The target was the ribonuclease P protein component.

Target sequence: MLKKQYHLTKKKDFNRLFKAAETKYYGKLIGVRVVTNGLNYNRFGFIVSRRYCRLATERNLIKRRLASIVKENLCKMVKGYDIVIVVIAPYSLLKFDDLQQELIKAWKKLKLIV

Starting antibody Fv, numbered sequentially along each chain: VH: EVQLQQSGPELVKPGASVKMSCKASGYVFTILEMHWVKQKPGQGLEWIGYISPSEDETKYNEKFKGKATLTSDKSSSTAYMELSSLTSEDSAVYYCARSRLFDYWGQGTLVTVSA VL: DIVMTQSPATLSVTPGDRVSLSCRASQSIEDFLHWYRQKSHESPRLLIKYEDTLASGIPSRFSGSGSGSDFTLSINSVEPEDVGVYYCQNVDDSTFTFGSGTKLEIK

The predicted pose of the binder on its target:
């Protein structure tokens, strides 16, 4: 479970990521937006809309999958960033292994993981 | 530690061009924009533009279009600004600053345009 | 274009005073407002990001507040090292406009 300190929680934190992101990634399953935060650790937000996941149970499951993948890679990541991960594909395509593969690809392309 | 090291002072003649550098270290150069700011002696700060190294995307203050050209070299983690058709109005200290936060600044490059 | 208006132009104070510096944007910029201090012959230093959040390493005597177009930087108890010029900056759009600055002096 990803600890609370690593979560983005405030509306204005998400607004900054959508309005002022300096780096973006567009994949087939997820999009990623990044801003610098001035902290010595990363914070993460997870956006799963009803457009892609109709049921609340589906949205919660996908958020948990994403948080688990982040937790597994947290120590390898470059620090000091607020990061939002946005689901952009239907629930039926959001298998754990496919999400993991695409997130790792995104981290490497963005140089967020060594 | 994040550092932005700018090139040394320039003494140039009117009509010439000058190209200055800003070498970044201590972070992943391609993640963040590099902004440039002008400050004439005894005056305030004026935003020139930014470059996003990952996408080679630039944005300029309209006032500086045609005056400033921003580039970067990912392999050396260095941003550059070239000023063309120099006049006495271009005599200033020029700063690079990291990110839309402007959380780290270079030490400045003094440009003096003199006949 | 968003115009950033700072007042006063100069503020002379005694150490220990509480001071407030004003910055007004010509239109709402939400909380996309940063504050900087520039000491003589130095680069600007980020003090407050996004209206009210202290930058790393900045003393707690500094604070910020605002209402989308009217912003205040407060120094709870001014120290001699706080001498310098203070700038506000709009970061809401792609123009990144600075205010004209407020010079803080010690009497």
């Amino acid at each position: 479970m990803l600890k609370k300190q690593y979560h983005l929680t405030k509306k204005k934190d998400f607004n900054r990521l959508f309005k002022a992101a300096e780096t973006k990634y567009y994949g087939k399953l997820i999009g990623v937006r990044v801003v610098t935060n001035g902290l010595n650790y990363n914070r993460f937000g997870f956006i799963v809309s009803r457009r892609y996941c109709r049921l609340a149970t589906e949205r919660n499951l996908i958020k948990r999958r994403l948080a688990s993948i982040v937790k597994e890679n947290l120590c390898k990541m470059v620090k000091g960033y607020d990061i939002v991960i946005v689901v952009i594909a239907p629930y039926s395509l959001l298998k754990f292994d496919d999400l993991q593969q695409e997130l790792i690809k995104a981290w490497k392309k963005l140089k967020l993981i060594v | 530690e994040v550092q932005l090291q700018q090139s040394g002072p320039e003494l140039v003649k009117p009509g010439a061009s000058v190209k200055m550098s800003c070498k970044a270290s201590g972070y992943v150069f391609t993640i963040l924009e590099m902004h440039w700011v002008k400050q004439k002696p005894g005056q305030g700060l004026e935003w020139i533009g930014y470059i996003s190294p990952s996408e080679d995307e630039t944005k300029y203050n309209e006032k500086f279009k045609g005056k400033a050209t921003l580039t970067s070299d990912k392999s050396s983690s260095t941003a550059y600004m070239e000023l063309s058709s120099l006049t006495s109005e271009d005599s200033a200290v020029y700063y690079c600053a990291r990110s839309r936060l402007f959380d780290y600044w270079g030490q400045g490059t003094l440009v003096t345009v003199s006949a | 274009d968003i115009v950033m208006t700072q007042s006063p132009a100069t503020l002379s104070v005694t150490p220990g005073d509480r001071v407030s510096l004003s910055c007004r944007a010509s239109q709402s910029i939400e909380d996309f407002l940063h504050w900087y201090r520039q000491k003589s012959h130095e680069s600007p230093r980020l003090l407050i990001k996004y209206e009210d959040t202290l930058a790393s390493g900045i003393p707690s005597r500094f604070s910020g507040s605002g209402s989308g177009s009217d912003f205040t930087l407060s120094i709870n108890s001014v120290e001699p090292e706080d001498v310098g010029v203070y700038y506000c900056q709009n970061v809401d759009d792609s123009t990144f406009t600075f205010g004209s600055g407020t010079k803080l002096e010690i009497k």

All structures and binding effects described here were predicted by computation, and none was measured.

## Variant 1: light-chain Tyr50

With tryptophan in place of light-chain Tyr50, in CDR-L2, the modelled interface deteriorated. Both rings lay against target Arg16, and heavy-chain Ile31 picked up a contact with target Val34, so the contacts did not explain the decline. The starting design remained the parent sequence, the best so far and the base for the next edit.

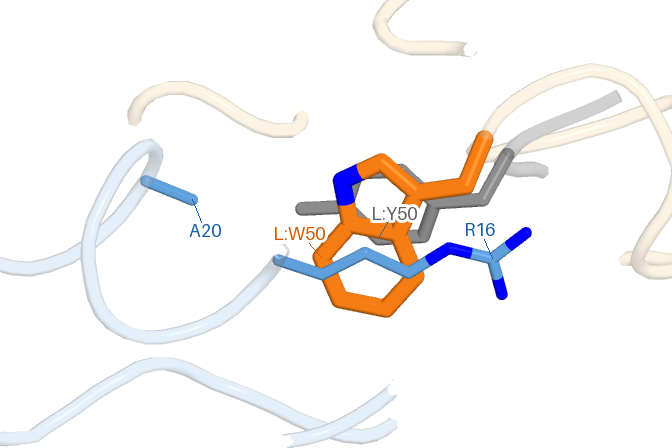
Tryptophan (orange) in place of light-chain Tyr50 (gray), with target Arg16 and Ala20 in blue. These views use one predicted model apiece and draw its polar contacts as dashes; a bond that most other predictions lack is treated as absent in the text.

## Variant 2: heavy-chain Tyr27

Leucine in place of heavy-chain Tyr27 made the modelled interface deteriorate sharply. The tyrosine had only grazed target Tyr81, yet without it the antibody could not be placed reliably on the target. An aromatic residue here often supports the shape of CDR-H1, which may have mattered more than its direct contact.

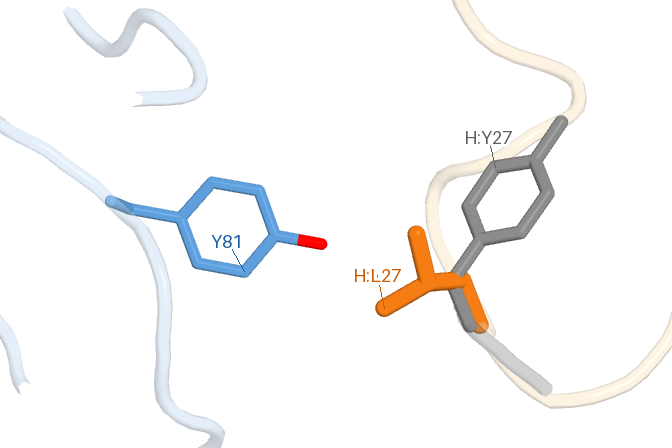
Leucine in place of heavy-chain Tyr27, overlaid on the parent pose, with target Tyr81.

## Variant 3: light-chain Asp92

Tyrosine in place of light-chain Asp92, in CDR-L3, improved the modelled interface and entered the parent sequence. The aspartate had formed a salt bridge with target Lys19, which the tyrosine merely brushed. That bridge may have been dispensable because light-chain Glu30 also paired with the lysine, but the contacts gave no clear reason for a gain.

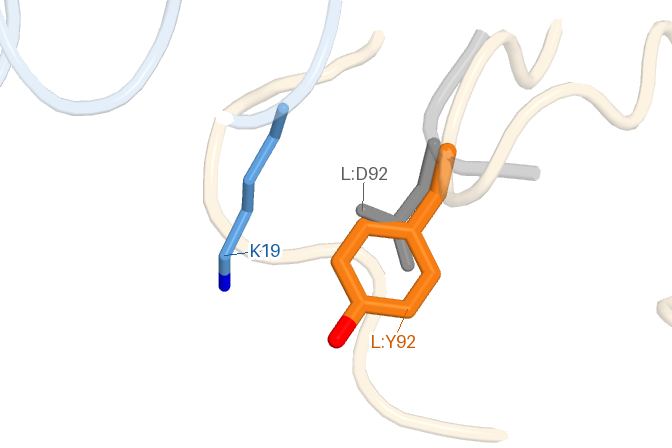
Tyrosine in place of light-chain Asp92, with target Lys19.

## Variant 4: heavy-chain Glu33

Arginine in place of heavy-chain Glu33, in CDR-H1, caused a large deterioration in the modelled interface. The glutamate had sat close to the like charge of target Glu22, so a positive residue might have seemed a natural fit. Arginine kept the backbone hydrogen bond to Glu22, but heavy-chain Ser99 lost its hydrogen bond to that residue and heavy-chain Arg100 its packing against it. The backbone bond from heavy-chain Ile31 to target Thr23 also disappeared. The long side chain probably crowded its neighbours.

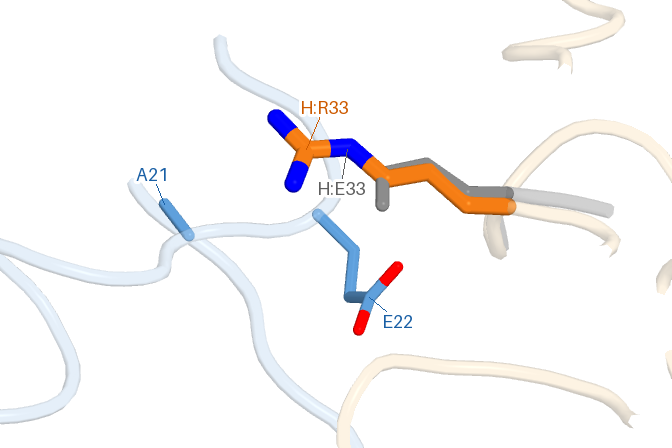
Arginine in place of heavy-chain Glu33, with target Ala21 and Glu22.

## Variant 5: CDR-H1, CDR-H3 and CDR-L1

This variant combined serine in place of heavy-chain Leu32, isoleucine in place of heavy-chain Arg100 and aspartate in place of light-chain Glu30. The modelled interface deteriorated severely, leaving no dependable binding arrangement. On the target, the leucine had covered Glu22, Thr36 and Tyr81, the arginine had met Ala20 and Glu22, and the glutamate had reached Asn15 and Lys19. Each replacement was shorter, but no single edit could be blamed.

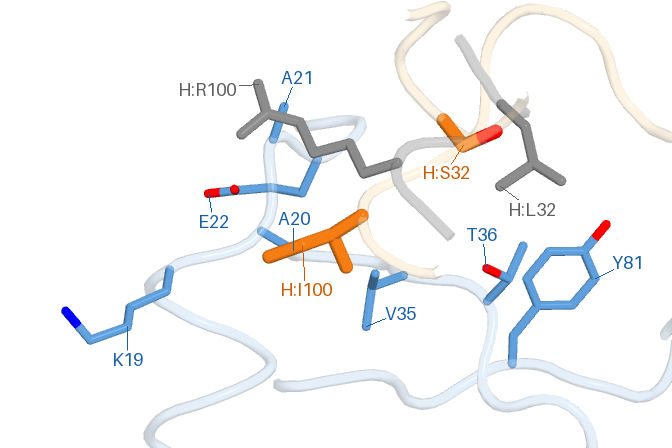
Isoleucine in place of heavy-chain Arg100 and serine in place of heavy-chain Leu32, with target residues including Ala20, Glu22, Thr36 and Tyr81.

## Variant 6: heavy-chain Arg100

With alanine in place of heavy-chain Arg100 as the only edit, the modelled interface deteriorated greatly. This CDR-H3 arginine had rested against target Ala20 and Glu22 and made a backbone hydrogen bond to the latter. Alanine left the antibody's position uncertain, suggesting that a methyl group could not supply the arginine's packing surface or its positive charge near the target glutamate.

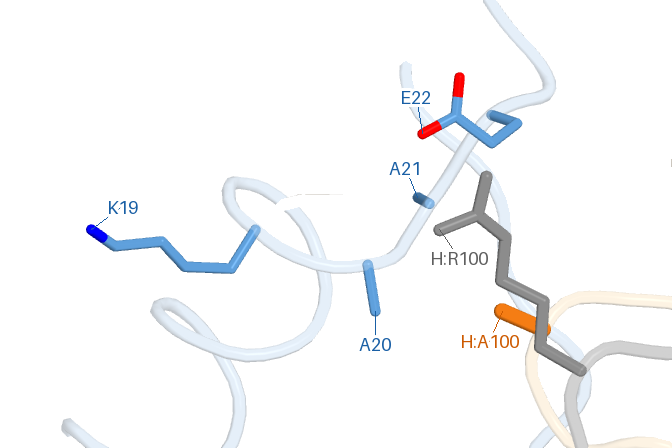
Alanine in place of heavy-chain Arg100, with target Lys19, Ala20, Ala21 and Glu22.

## Variant 7: heavy-chain Glu33

Histidine in place of heavy-chain Glu33 led to a steep deterioration of the modelled interface. It retained both the backbone hydrogen bond and the packing with target Glu22. As with arginine, however, Glu22 lost its hydrogen bond from heavy-chain Ser99 and its packing with heavy-chain Arg100, again suggesting that bulk here disturbed the neighbours. Light-chain Glu30 also let go of target Asn15. New packing against target Thr23 and Lys19 did not compensate.

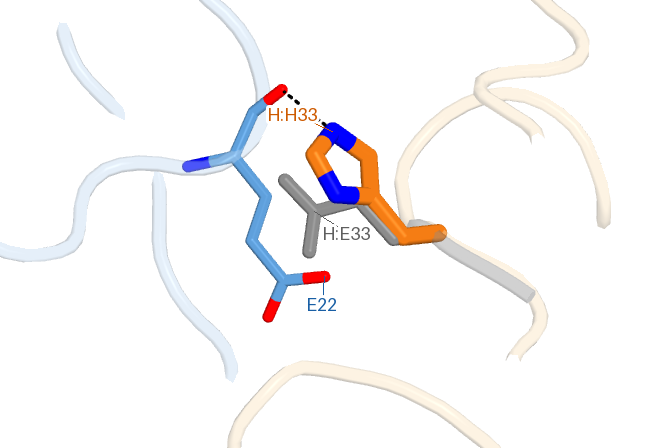
Histidine in place of heavy-chain Glu33, with target Glu22.

## Variant 8: CDR-H1 and CDR-L1

Serine in place of heavy-chain Leu32 came with alanine in place of heavy-chain Glu33 and valine in place of light-chain Asp31. The modelled interface deteriorated drastically, and no reliable complex emerged. The heavy-chain edits trimmed side chains that had lain against target Glu22, while valine could not form the aspartate's salt bridge to target Arg16. Both variants with serine at position 32 fared badly, although neither isolated it.

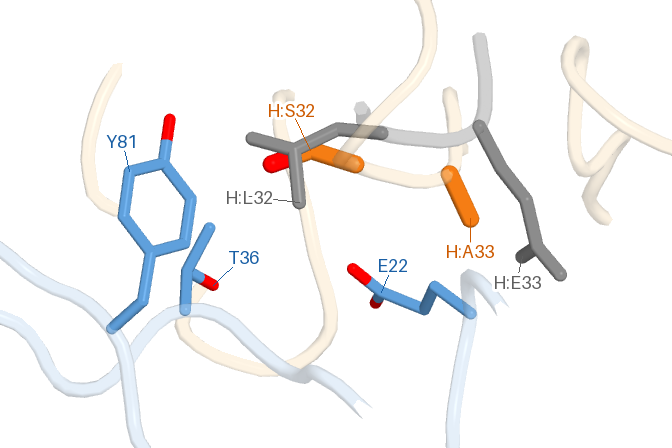
Serine in place of heavy-chain Leu32 and alanine in place of heavy-chain Glu33, with target Glu22, Thr36 and Tyr81.

## Variant 9: CDR-H3, CDR-L1 and CDR-L2

The edits were phenylalanine in place of heavy-chain Leu101, tyrosine in place of light-chain Glu30 and glutamate in place of light-chain Asp52. Together they made the modelled interface deteriorate sharply, with no trustworthy pose. The phenylalanine may have been too large where leucine met target Thr36, and tyrosine lacked the charge that had paired with target Lys19. The glutamate lengthened the partner of target Lys12. These effects could not be separated.

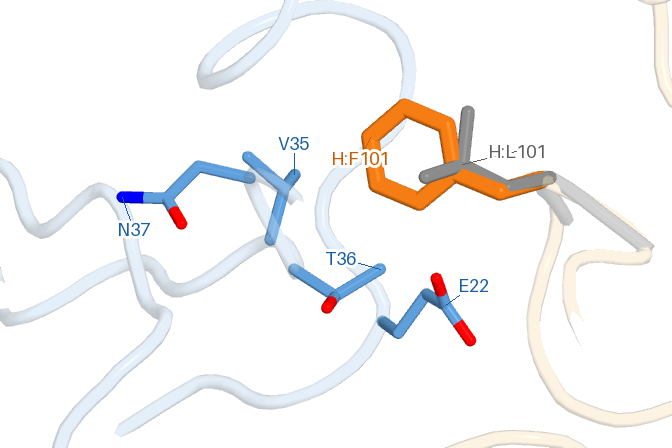
Phenylalanine in place of heavy-chain Leu101, overlaid on the parent pose, with target Glu22, Val35, Thr36 and Asn37.

## Variant 10: heavy-chain Ile31

Leucine in place of heavy-chain Ile31, in CDR-H1, left the modelled interface essentially unchanged. It preserved the backbone hydrogen bond to target Thr23 and the contact with target Tyr81, and added packing against target Thr23, Leu110 and Leu112. The site appeared to accept either aliphatic shape, and the parent sequence kept isoleucine.

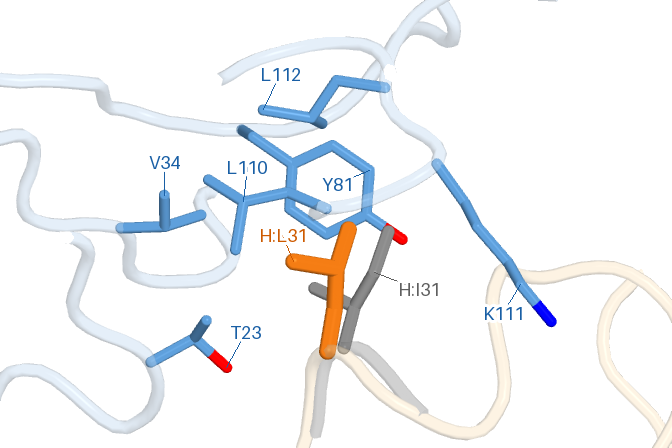
Leucine in place of heavy-chain Ile31, with target residues including Thr23, Tyr81, Leu110 and Leu112.

## Variant 11: CDR-H1 and CDR-H3

The heavy chain received aspartate in place of Val28, asparagine in place of Ser99 and threonine in place of Leu101. A large deterioration of the modelled interface followed, and the pose became uncertain. The valine and leucine had offered nonpolar surfaces to target Lys111 and Thr36, respectively, and the serine had hydrogen-bonded to target Glu22. Lost packing or a disturbed hydrogen bond could each have contributed.

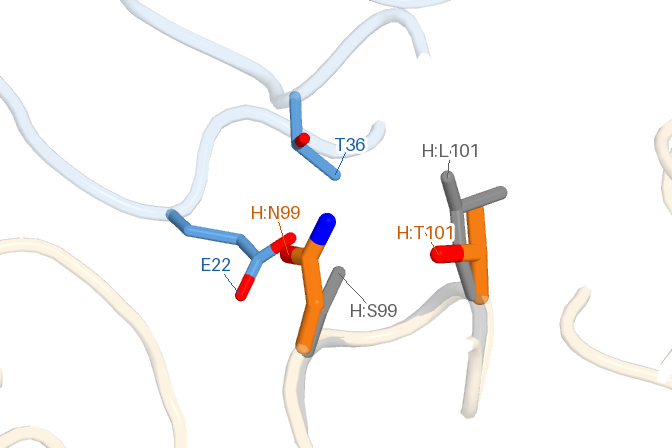
Asparagine in place of heavy-chain Ser99 and threonine in place of heavy-chain Leu101, overlaid on the parent pose, with target Glu22 and Thr36.

## Variant 12: CDR-H2, CDR-L2 and CDR-L3

With alanine in place of heavy-chain Ser54, asparagine in place of light-chain Asp52 and arginine in place of light-chain Tyr92, the modelled interface deteriorated severely. The aspartate's salt bridge to target Lys12 dwindled to a glancing contact, and the other two positions lost their faint contacts with target Thr23 and Lys19. Making the light chain more positive probably suited the target's basic helix poorly.

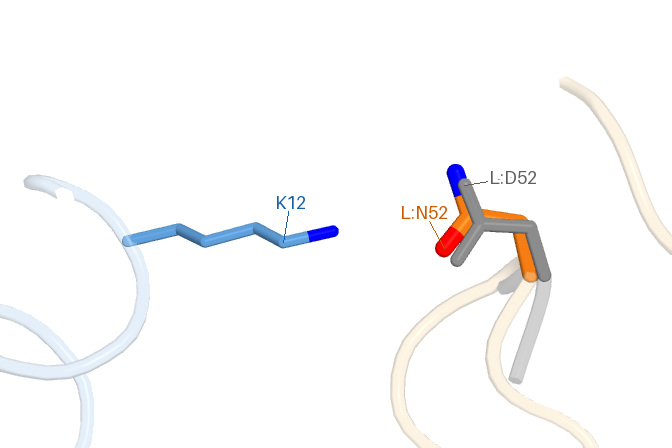
Asparagine in place of light-chain Asp52, with target Lys12.

## Variant 13: three aspartates

Glycine in place of heavy-chain Asp56, asparagine in place of heavy-chain Asp103 and threonine in place of light-chain Asp52 made the modelled interface deteriorate. Heavy-chain position 56 still had no stable target contact, and position 103 still skimmed target Thr36. The visible loss was the light-chain salt bridge to target Lys12, a plausible cause that this variant did not isolate.

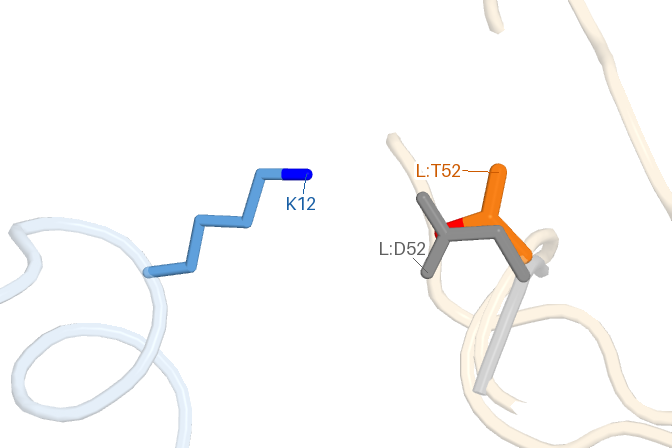
Threonine in place of light-chain Asp52, with target Lys12.

## Variant 14: light-chain Asp52

On its own, asparagine in place of light-chain Asp52 caused the modelled interface to deteriorate. Asparagine is close to aspartate in size but neutral, and it made no lasting contact where the aspartate had paired with target Lys12. This pointed to negative charge as the useful property in this part of CDR-L2.

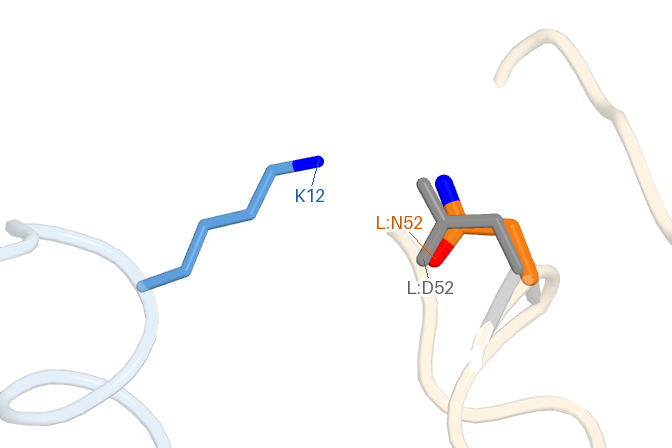
Asparagine in place of light-chain Asp52, with target Lys12.

## Variant 15: light-chain Thr53

With glutamate in place of light-chain Thr53, the modelled interface improved. The threonine had made no consistent contact, whereas glutamate formed salt bridges with target Lys12 and Arg16. These residues lay about one helical turn apart, and a longer, acidic side chain apparently had the reach and charge to engage both. The edit joined light-chain Tyr92 in the parent sequence.

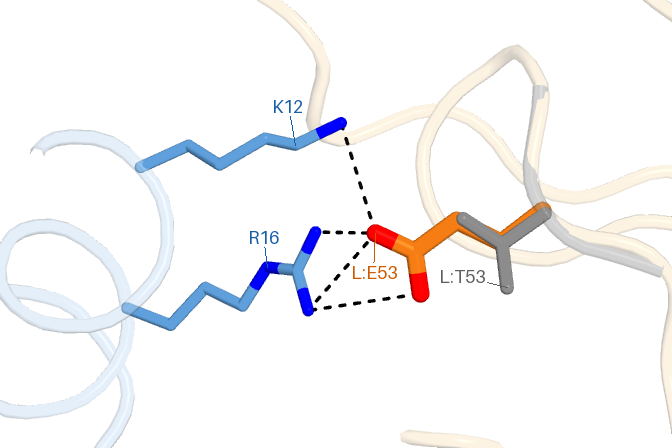
Glutamate in place of light-chain Thr53, with target Lys12 and Arg16.

## Variant 16: heavy-chain Ser99

Tyrosine in place of heavy-chain Ser99, in CDR-H3, made the modelled interface deteriorate greatly. Serine had hydrogen-bonded to target Glu22, while the variant could not be positioned with confidence. Tyrosine also carries a hydroxyl, but at the end of a large ring that probably did not fit here.

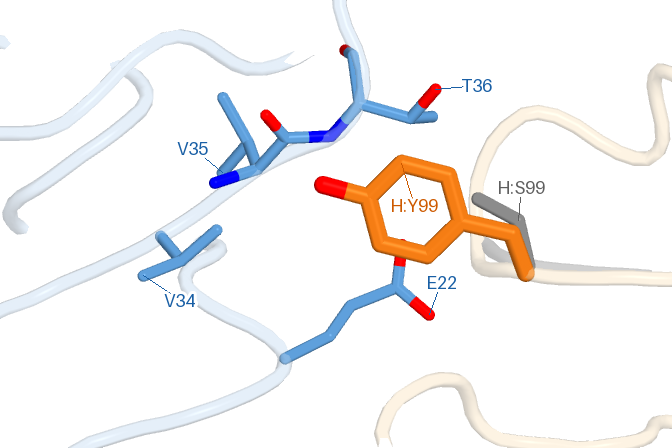
Tyrosine in place of heavy-chain Ser99, overlaid on the parent pose, with target Glu22, Val34, Val35 and Thr36.

## Variant 17: CDR-H1, CDR-L1 and CDR-L3

Glutamine in place of heavy-chain Glu33 was combined with phenylalanine in place of light-chain Leu33 and alanine in place of light-chain Val91. The modelled interface improved, and all three edits were kept. Glutamine preserved the backbone hydrogen bond to target Glu22 and removed the like charge with little change in size, though it no longer packed there. Neither light-chain position contacted the target steadily, before or after.

Elsewhere, heavy-chain Arg100 gained a hydrogen bond to the backbone of target Ala20, light-chain Phe32 settled against that alanine, and light-chain Asp31 regained its salt bridge to target Arg16. Heavy-chain Ile31 lost its backbone bond to target Thr23. Relief of charge repulsion was a plausible reason for the gain, but the light-chain edits may have helped indirectly.

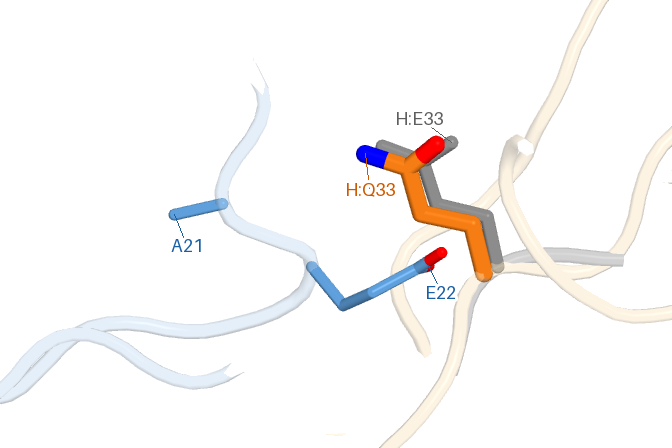
Glutamine in place of heavy-chain Glu33, with target Ala21 and Glu22.

## The resulting design

Variant 17 was the best overall, with a confidently modelled interface that was greatly improved over the start. It carried heavy-chain Gln33 and light-chain Phe33, Glu53, Ala91 and Tyr92.

Final sequence: VH: EVQLQQSGPELVKPGASVKMSCKASGYVFTILQMHWVKQKPGQGLEWIGYISPSEDETKYNEKFKGKATLTSDKSSSTAYMELSSLTSEDSAVYYCARSRLFDYWGQGTLVTVSA VL: DIVMTQSPATLSVTPGDRVSLSCRASQSIEDFFHWYRQKSHESPRLLIKYEDELASGIPSRFSGSGSGSDFTLSINSVEPEDVGVYYCQNAYDSTFTFGSGTKLEIK

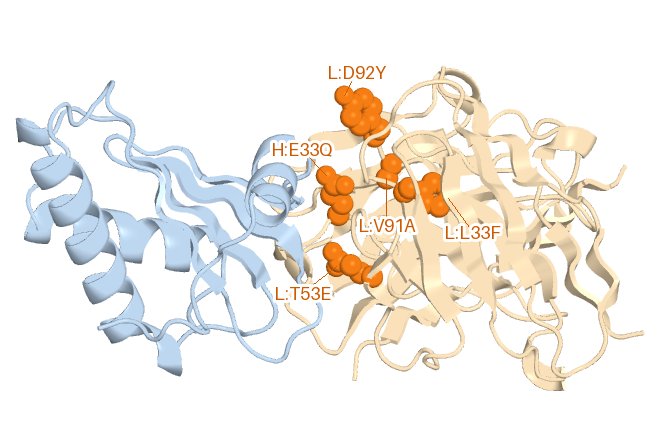
The final complex, with the target in pale blue, the antibody in pale orange and the side chains that differ from the start as orange spheres.

The predictions favored a closely fitted heavy-chain cluster around target Glu22: a neutral glutamine at 33, a small hydrogen-bonding serine at 99 and a long arginine at 100. Beside it, aliphatic side chains at heavy-chain 31, 32 and 101 covered target Tyr81 and Thr36, with isoleucine or leucine serving about equally at 31.

Along the target's basic helix, they favored acidic light-chain residues, with Glu30 facing target Lys19, Asp31 facing target Arg16, and Glu53 bridging target Lys12 and Arg16. The aromatic rings of light-chain Phe32 and Tyr50 lay against the same helix. Light-chain Asp52 was preferable to asparagine before Glu53 arrived, although its salt bridge was absent from the final model. At light-chain 92, by contrast, tyrosine did better than an acid.

The predictions argued against bulky replacements at heavy-chain 33 and 99, shortening heavy-chain Arg100, leucine at heavy-chain 27, tryptophan at light-chain 50, and removing negative charge from CDR-L2.